# Reading an antibody interface with RusA, one change at a time

The target is RusA: MAETITVTVPKALWMSENDRLHWQTKRRKTAALRALGAAEARRQHVPKLQAPVHVMARIKYPTATRADPNNANSTTKPLVDGFTDAGVWDDDDGTRVLGPDHRRAPGKAPKGCHVIEFIITSQAVPF

The starting binder is an antibody Fv: VH: QVQLQESGPGLVKPSQTLSLTCSFSGFSADDLVNWLGWIRQPSGKGLEWLAYIASDDSASYNPSLKSRLTISKDTSKNQVSLKITSVTAADTAVYFCARIYSLTFDYWGQGTLVTVSS VL: DIQMTQSTSSLSASVGDRVTITCRASQRISNDLAWYQQKPGKAVKLLIYYASRLQSGVPSRFSGSGSGTDYTLTISSLQQEDFATYFCQQYDDSPTTFGQGTKLEIK

The two are predicted to dock like this:
Amino acid sequence: MAETITVTVPKALWMSENDRLHWQTKRRKTAALRALGAAEARRQHVPKLQAPVHVMARIKYPTATRADPNNANSTTKPLVDGFTDAGVWDDDDGTRVLGPDHRRAPGKAPKGCHVIEFIITSQAVPF
Amino acid sequence: QVQLQESGPGLVKPSQTLSLTCSFSGFSADDLVNWLGWIRQPSGKGLEWLAYIASDDSASYNPSLKSRLTISKDTSKNQVSLKITSVTAADTAVYFCARIYSLTFDYWGQGTLVTVSS
Amino acid sequence: DIQMTQSTSSLSASVGDRVTITCRASQRISNDLAWYQQKPGKAVKLLIYYASRLQSGVPSRFSGSGSGTDYTLTISSLQQEDFATYFCQQYDDSPTTFGQGTKLEIK
């Protein structure tokens, strides 16, 4: 069973693993991203999924850059923590949430943002 | 309560610059997730997106009008402004200010009519 | 640019009717589609986002569906206050674009 959460991330909140940010700035953006993830999961009425889950992030970039999508983990990780806060799955250790894995999506996001489609698949086997 | 109110000149002569201001409340101009934009509607016609300004003051413009448009934001006054240069009768429309969240226009002003006439 | 086409410019319907308004994109969009309601003298109202998600405060008689290039807005039991013009918007690719509108009239 799979669910999709789409998040538009303003440039001001975007973080790459390659960024050199002051620690206070990184903390502020991380907190804002976590709140954004929770708000979007609630607004989109994402149902609770049975853990373990796998998360794939498909990222639409605003430019045709050659950026490695795996560098988006600084942005996507707090967003996924927000999904946990919103109750998309039970809060547990990190062995129950796999990923996020990152891929580049085709197309071009509007200038000033990235658009991330999170595809969340329950790995649970029903009995 | 999120509210937006457009203010404009009503009547503008051809070749002049049209200046519009939007005052908003219920959210901050510094809000990292909410953007502001302008849309217009000629009488009896569809909606046309003009511009938006993101939380970091970066601007994006409809390519069909890009050379004539300037969007700006004054965070201390909770205002966003649009200028359109070299107006013609084709620029006669109702102009809307709107908040943008997740690329949709979730709150709109009531619009202000601008007529371009000699 | 992605062009949005609403093939019907005007519909007449009665209170209580089920009404369907359609919107077609010139290429596939990934359900990045919204519906708006416009009434004279009032602010435009967002109804539906992500093709099928109901905006907070919008009555449940409104629903959205579709995928790919074809999208619909449905009003399950038309009320007096639903007579308005309805627009779709794609936000899948820049620039964002709107359909030309469908006017829903009482008769």
């Amino acid at each position: 069973m799979a669910e999709t959460i789409t998040v538009t991330v303003p440039k001001a909140l975007w973080m790459s693993e390659n960024d050199r940010l002051h620690w206070q700035t990184k903390r502020r953006k991380t907190a804002a991203l976590r709140a954004l993830g929770a708000a979007e999961a609630r607004r989109q009425h994402v149902p609770k999924l049975q853990a373990p889950v796998h998360v794939m992030a498909r990222i639409k970039y605003p430019t045709a850059t050659r950026a490695d999508p795996n560098n988006a983990n600084s942005t996507t990780k707090p967003l996924v923590d927000g999904f946990t806060d919103a109750g998309v799955w039970d809060d547990d250790d990190g062995t129950r949430v796999l990923g996020p894995d990152h891929r580049r999506a085709p197309g071009k996001a509007p200038k000033g943002c990235h658009v991330i489609e999170f595809i969340i698949t329950s790995q649970a086997v029903p009995f | 309560q999120v509210q937006l109110q457009e203010s404009g000149p009503g009547l503008v002569k051809p070749s002049q610059t049209l200046s519009l201001t939007c005052s908003f409340s219920g959210f901050s101009a510094d809000d990292l997730v909410n953007w502001l934009g302008w849309i217009r509607q000629p009488s009896g016609k569809g909606l046309e997106w003009l511009a938006y300004i993101a939380s970091d003051d970066s601007a994006s413009y409809n390519p069909s009008l890009k050379s004539r448009l300037t969007i700006s934001k004054d965070t201390s006054k909770n205002q966003v402004s649009l200028k359109i240069t070299s107006v013609t009768a084709a620029d006669t429309a109702v102009y809307f200010c709107a908040r943008i969240y997740s690329l949709t226009f979730d709150y709109w002003g009531q619009g202000t009519l601008v007529t371009v006439s000699s | 640019d992605i062009q949005m086409t609403q093939s019907t410019s005007s519909l007449s319907a009665s209170v209580g009717d089920r009404v369907t308004i359609t919107c077609r994109a010139s290429q596939r969009i990934s359900n990045d589609l919204a519906w708006y309601q416009q009434k004279p003298g009032k602010a435009v109202k967002l109804l539906i986002y992500y093709a099928s998600r109901l905006q907070s405060g919008v009555p449940s008689r409104f629903s959205g569906s579709g995928s790919g290039t074809d999208y619909t807005l449905t009003i399950s039991s038309l009320q007096q206050e639903d007579f308005a013009t309805y627009f779709c918007q794609q936000y899948d690719d820049s620039p964002t674009t709107f359909g030309q509108g469908t006017k829903l009239e009482i008769k």

The site on RusA includes strand residues Thr6, Thr8, Pro10, Lys60 and Cys113, a loop containing Pro110, Lys111 and Gly112, and helical patches around Leu13 and from Leu36 to Gln44. Numbering runs sequentially along each chain, without an antibody numbering scheme.

All structures and outcomes here are computed predictions; none is a laboratory measurement. Each design alters the baseline, meaning the best design so far, and is compared with it.

## Heavy-chain L103G

Leu103, in CDR-H3, rests against RusA's Thr8, Pro110 and Cys113. Could L103G give the binder a tighter hold?

No, the predicted hold is looser, and leucine stays. The variant cannot be placed reliably, so its contacts are unknown, but glycine probably leaves empty a space that leucine fills.

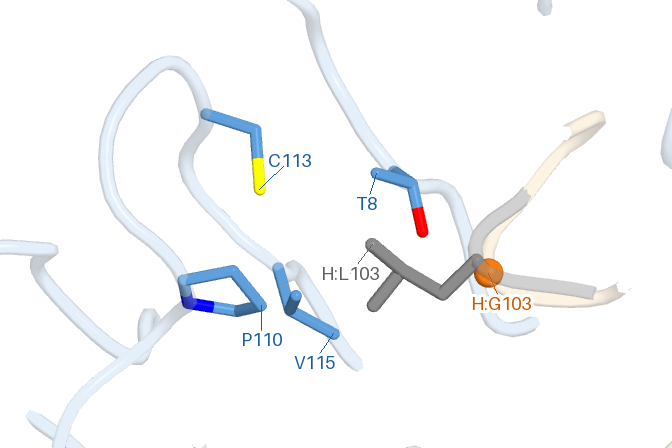
Heavy-chain L103G is overlaid on the baseline pose, with the old residue gray, the new one orange and RusA's Thr8, Pro110, Cys113 and Val115 blue. These views use one predicted model apiece and draw its polar contacts as dashes; the description keeps to bonds found in a majority of the models.

## Heavy-chain Y52G

Tyr52, in CDR-H2, hydrogen-bonds to the backbone of RusA's Lys111. Does Y52G do anything to binding at all?

Yes, it weakens predicted binding, so tyrosine remains. No dependable pose emerges, though the likely cost is that bond, which glycine has no side chain to make.

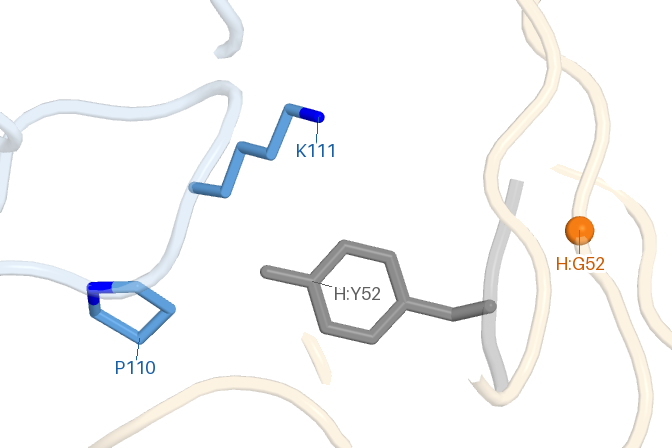
Heavy-chain Y52G is shown with RusA's Pro110 and Lys111.

## Light-chain D32Q

Asp32, in CDR-L1, only grazes RusA's Lys60. Does the D32Q variant enhance binding?

Yes, predicted binding improves greatly, and this becomes the baseline. Gln32 brushes RusA's Thr6 and Val115. Elsewhere, the backbone of heavy-chain Ala59 gains a hydrogen bond to RusA's Lys111, while heavy-chain Val33 loses its packing against RusA's Leu36. A neutral amide may be easier to bury here than a charge, but such faint contacts do not explain so large a gain.

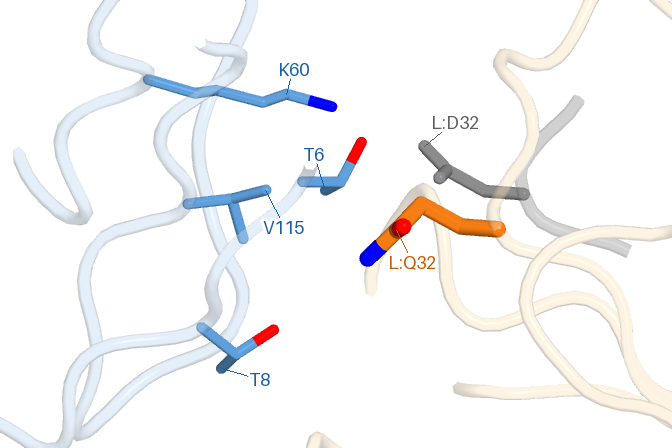
Light-chain D32Q appears with RusA's Thr6, Thr8, Lys60 and Val115.

## Heavy-chain A59D

Ala59, in CDR-H2, now bonds through its backbone to RusA's Lys111. Can you tell whether A59D affects binding?

It seems to: predicted binding improves, and the change joins the baseline. Asp59 keeps the backbone bond, while heavy-chain Trp35 loses its packing with RusA's Pro10. A negative charge near the positive lysine plausibly helps, although this model shows no salt bridge between them.

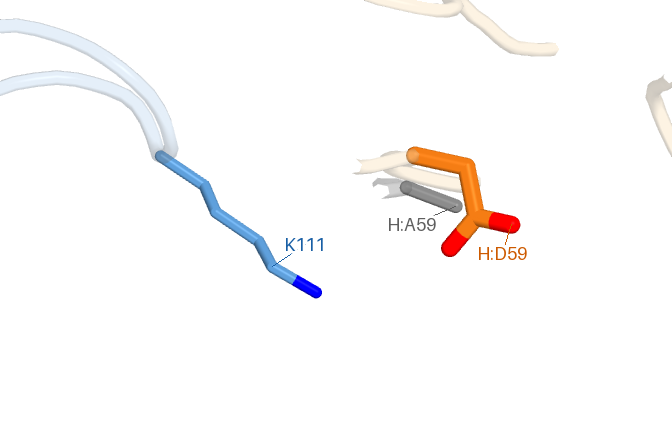
Heavy-chain A59D is shown beside RusA's Lys111.

## Heavy-chain S58D

Next door in CDR-H2, Ser58 lightly touches RusA's Lys111 and Gly112. How would S58D change the interaction?

It likely wouldn't: predicted binding is similar, and serine stays. Asp58 forms a salt bridge with RusA's Lys11 and leans on its Lys111, and heavy-chain Val33 gains packing against RusA's Pro10. The cost of stripping water from the charges may cancel their attraction.

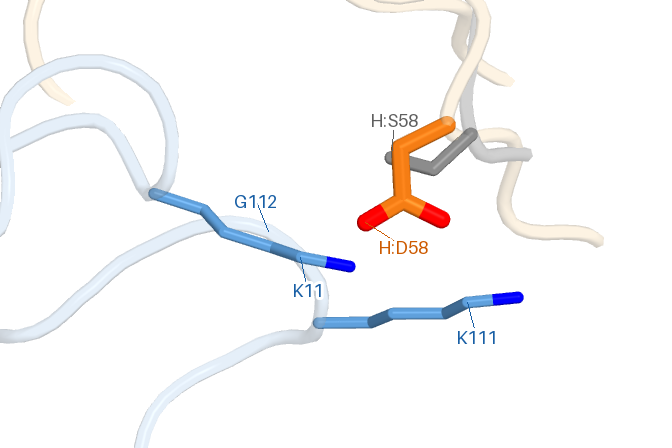
Heavy-chain S58D appears with RusA's Lys11, Lys111 and Gly112.

## Light-chain Y49R

Framework residue Tyr49 lies against RusA's Arg43 and Gln44 and hydrogen-bonds to that arginine's backbone. Before Y49R goes on an order sheet, does it hurt binding?

Yes, predicted binding suffers badly, and the change is dropped. Arg49 only skims RusA's Gln44, and the pose shifts. Heavy-chain Leu32, Val33 and Asn34 gain contacts along the target's Leu36 to Arg43 helix, while heavy-chain Trp35, Tyr52 and Asp59 lose contacts with its Lys111 loop. Replacing an aromatic ring with a positive charge beside RusA's Arg43 probably trades packing for repulsion.

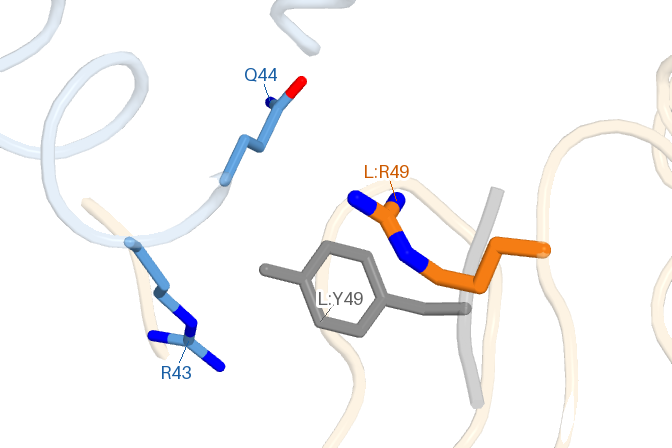
Light-chain Y49R is shown with RusA's Arg43 and Gln44.

## Light-chain Q55E

Gln55, in CDR-L2, makes marginal contact with RusA's Arg43. Could Q55E tighten the hold?

No, the predicted hold stays similar, so the baseline stands. Glu55 does form a salt bridge with that arginine, but water may compete well enough to leave little net gain.

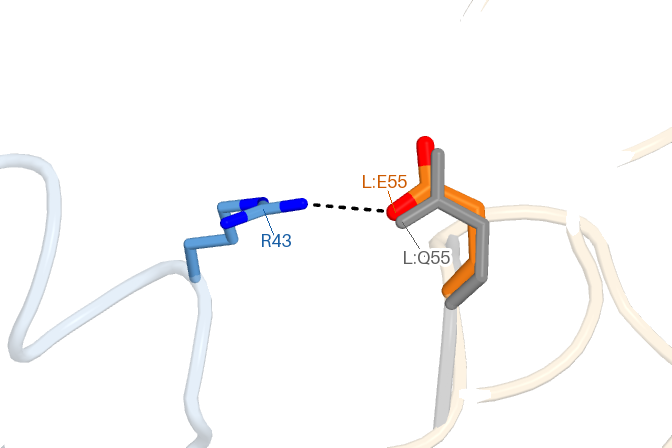
Light-chain Q55E appears beside RusA's Arg43.

## Heavy-chain L32P

Leu32, in CDR-H1, sits against RusA's Ala12 and Leu13. Does L32P do anything to binding?

Yes, it strengthens predicted binding and is carried forward. Pro32 keeps both contacts and adds RusA's Pro10. Its compact ring may fit this nonpolar patch better, and by restricting the backbone it may also steady the loop.

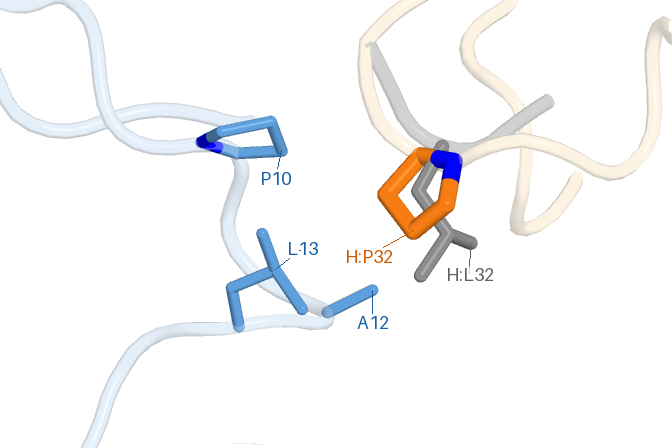
Heavy-chain L32P is shown with RusA's Pro10, Ala12 and Leu13.

## Heavy-chain W35F

Trp35, in CDR-H1, now covers RusA's Gly112 and Cys113. Does the W35F variant enhance binding?

No, predicted binding is essentially unaltered, and tryptophan stays. Phe35 makes only light contact with RusA's Pro10, Lys111 and Gly112. A smaller aromatic ring apparently suffices, so those exact contacts may matter less than having nonpolar bulk here.

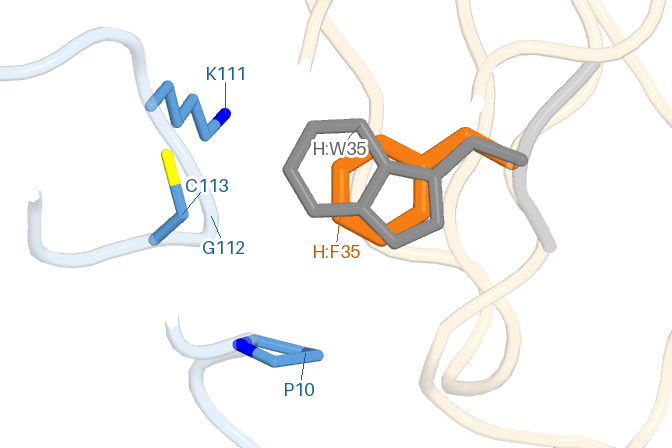
Heavy-chain W35F appears with RusA's Pro10, Lys111, Gly112 and Cys113.

## Heavy-chain L103V

Leu103 of CDR-H3 still nestles among RusA's Thr8, Pro110 and Cys113. Would you say L103V affects binding?

It seems to: modelled binding weakens, and leucine is kept. Val103 retains only the packing on RusA's Pro110. A salt bridge that the baseline now has between heavy-chain Asp59 and RusA's Lys111 also disappears. Together with the glycine result, this suggests the position needs leucine's reach.

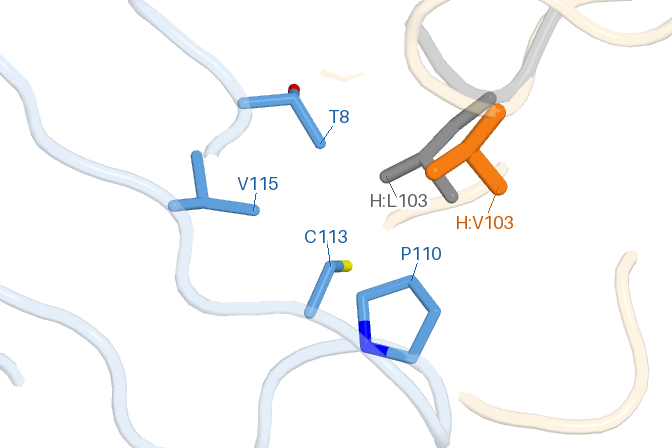
Heavy-chain L103V is shown with RusA's Thr8, Pro110, Cys113 and Val115.

## Heavy-chain V33G

Val33, in CDR-H1, just reaches RusA's Pro10 and Leu36. How would V33G change the interaction?

It is predicted to weaken it sharply, so valine remains. Gly33 keeps only a faint touch on RusA's Pro10. So small a loss of contact does not explain the drop; perhaps glycine makes the loop too flexible or removes its internal support.

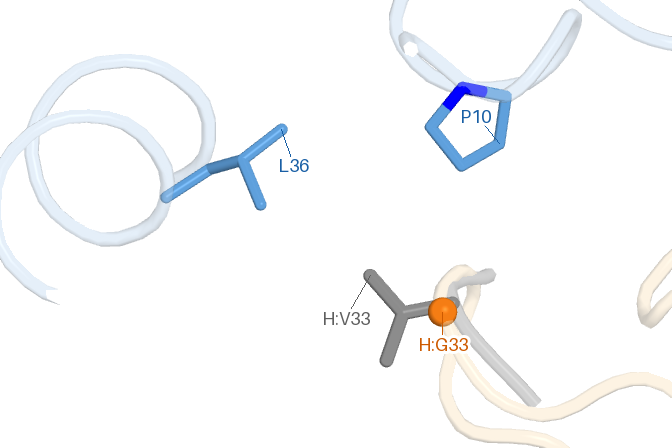
Heavy-chain V33G appears with RusA's Pro10 and Leu36.

## Heavy-chain Y101A

Tyr101, in CDR-H3, hydrogen-bonds to RusA's Glu40 and presses against both it and Arg43. Before you order Y101A, does it hurt binding?

Yes, computed binding suffers greatly, and tyrosine stays. Ala101 meets only RusA's Arg43, and the pose moves. Heavy-chain Pro32 trades the target's Pro10 and Ala12 for Leu36, heavy-chain Trp35 trades its Gly112 for Thr8, and heavy-chain Val33 reaches its Glu40. The tyrosine's ring and hydroxyl probably anchor the binder on this helix.

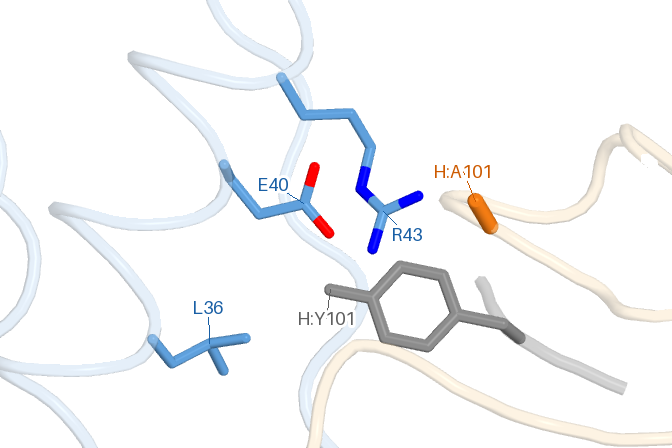
Heavy-chain Y101A is shown with RusA's Leu36, Glu40 and Arg43.

## Heavy-chain W35E

Back in CDR-H1, Trp35 lies over RusA's Gly112 and Cys113. Could W35E give a tighter hold?

No, the predicted hold is far looser, and the baseline stands. Glu35 forms a salt bridge with RusA's Lys111, but heavy-chain Asp59 loses both its salt bridge and its hydrogen bond to that lysine. Heavy-chain Tyr52 now packs against the lysine instead of bonding to it. Glutamate seems to disrupt this network while removing the aromatic bulk that phenylalanine preserves.

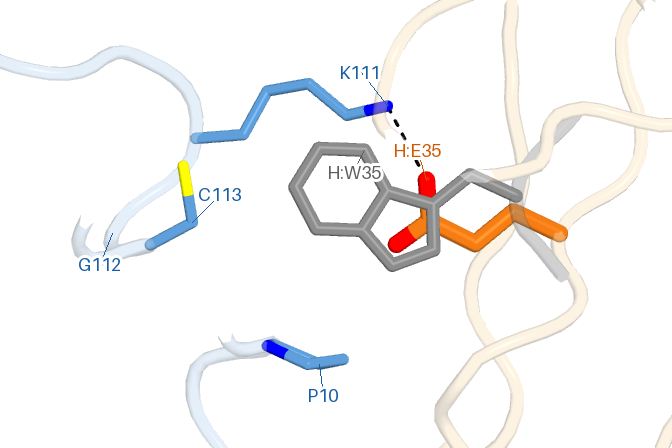
Heavy-chain W35E appears with RusA's Pro10, Lys111, Gly112 and Cys113.

## Light-chain S30R

Ser30, in CDR-L1, has no consistent contact with RusA. Does the S30R variant enhance binding?

No, predicted binding is about the same, and serine is kept. Arg30 forms a salt bridge with RusA's Glu117 but also approaches its Arg58, so attraction and repulsion may offset each other.

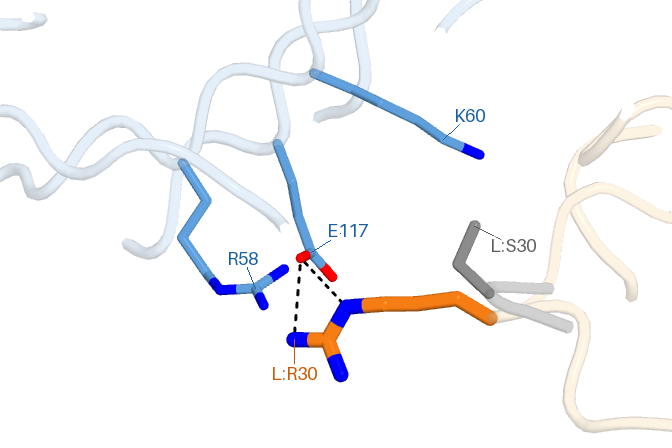
Light-chain S30R is shown with RusA's Arg58, Lys60 and Glu117.

## Heavy-chain V33L

Val33 of CDR-H1 still grazes RusA's Pro10 and Leu36. Can you tell whether V33L affects binding?

In the prediction it doesn't appear to, and valine stays. Leu33 packs against both residues and heavy-chain Trp35 regains RusA's Pro10, but heavy-chain Tyr101 loses its packing on RusA's Glu40. Set beside glycine, this suggests that a nonpolar side chain matters here while extra size adds little.

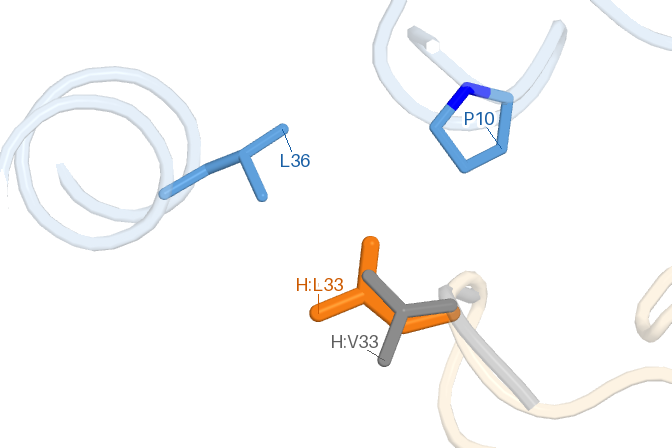
Heavy-chain V33L appears with RusA's Pro10 and Leu36.

## Light-chain R53K

Arg53, in CDR-L2, hydrogen-bonds to the backbone of RusA's Thr4 and rests on its Gln44. How would R53K change the interaction?

It likely wouldn't: predicted binding is similar, so arginine remains. Lys53 keeps the packing and bonds to the backbone of RusA's Gln44 instead, while light-chain Tyr49 gains a hydrogen bond to RusA's Arg43. Either long, positive side chain seems able to find a backbone partner.

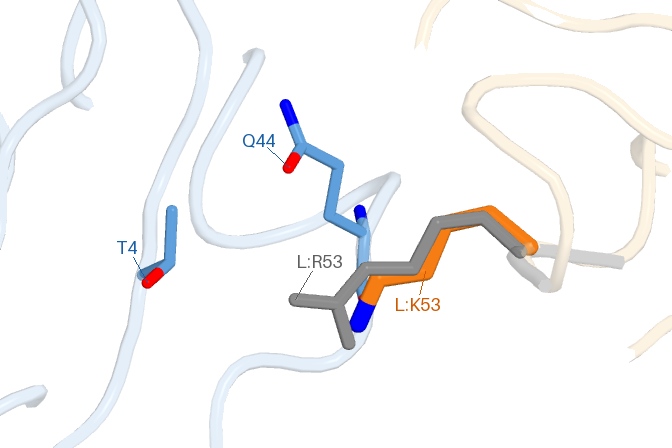
Light-chain R53K is shown with RusA's Thr4 and Gln44.

## The final design and what RusA wants

The best design combines heavy-chain L32P/A59D with light-chain D32Q and is predicted to bind far better than the start, with a confidently modelled interface.

Its sequence is: VH: QVQLQESGPGLVKPSQTLSLTCSFSGFSADDPVNWLGWIRQPSGKGLEWLAYIASDDSDSYNPSLKSRLTISKDTSKNQVSLKITSVTAADTAVYFCARIYSLTFDYWGQGTLVTVSS VL: DIQMTQSTSSLSASVGDRVTITCRASQRISNQLAWYQQKPGKAVKLLIYYASRLQSGVPSRFSGSGSGTDYTLTISSLQQEDFATYFCQQYDDSPTTFGQGTKLEIK

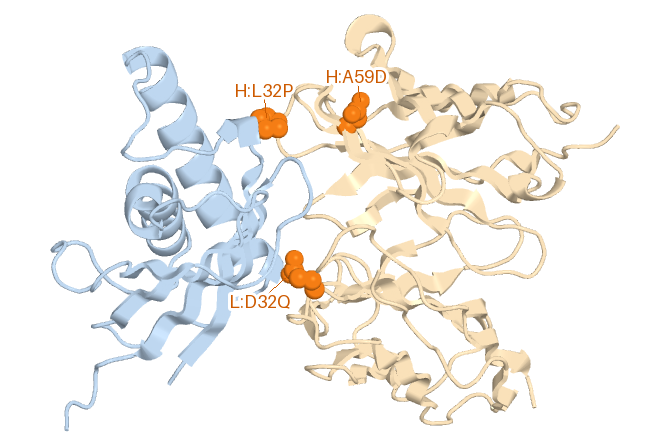
The whole final complex shows RusA in pale blue and the binder in pale orange, with the side chains that differ from the start as orange spheres.

The predictions favor tyrosines against RusA's Glu40 to Gln44 stretch, at heavy-chain 101 and light-chain 49, where each both packs and hydrogen-bonds. Around the target's Lys111 loop, they favor a heavy chain with leucine's reach at 103, an aromatic ring at 35, a hydrogen-bonding tyrosine at 52 and aspartate at 59. Near RusA's Pro10, they favor proline at heavy-chain 32 and valine or leucine at 33. On the light chain, glutamine is preferred to aspartate at 32, and arginine or lysine serves at 53. Heavy-chain Ser60 and Ser102 and light-chain Tyr50 and Asp92 also contact the target, though no design tests them.

The predictions argue against shrinking the heavy-chain side chains at 33, 52, 101 and 103, and against swapping the rings at heavy-chain 35 or light-chain 49 for charges. They also give little reason to chase a new salt bridge for its own sake, since those at heavy-chain 58 and light-chain 30 and 55 leave expected binding about where it is.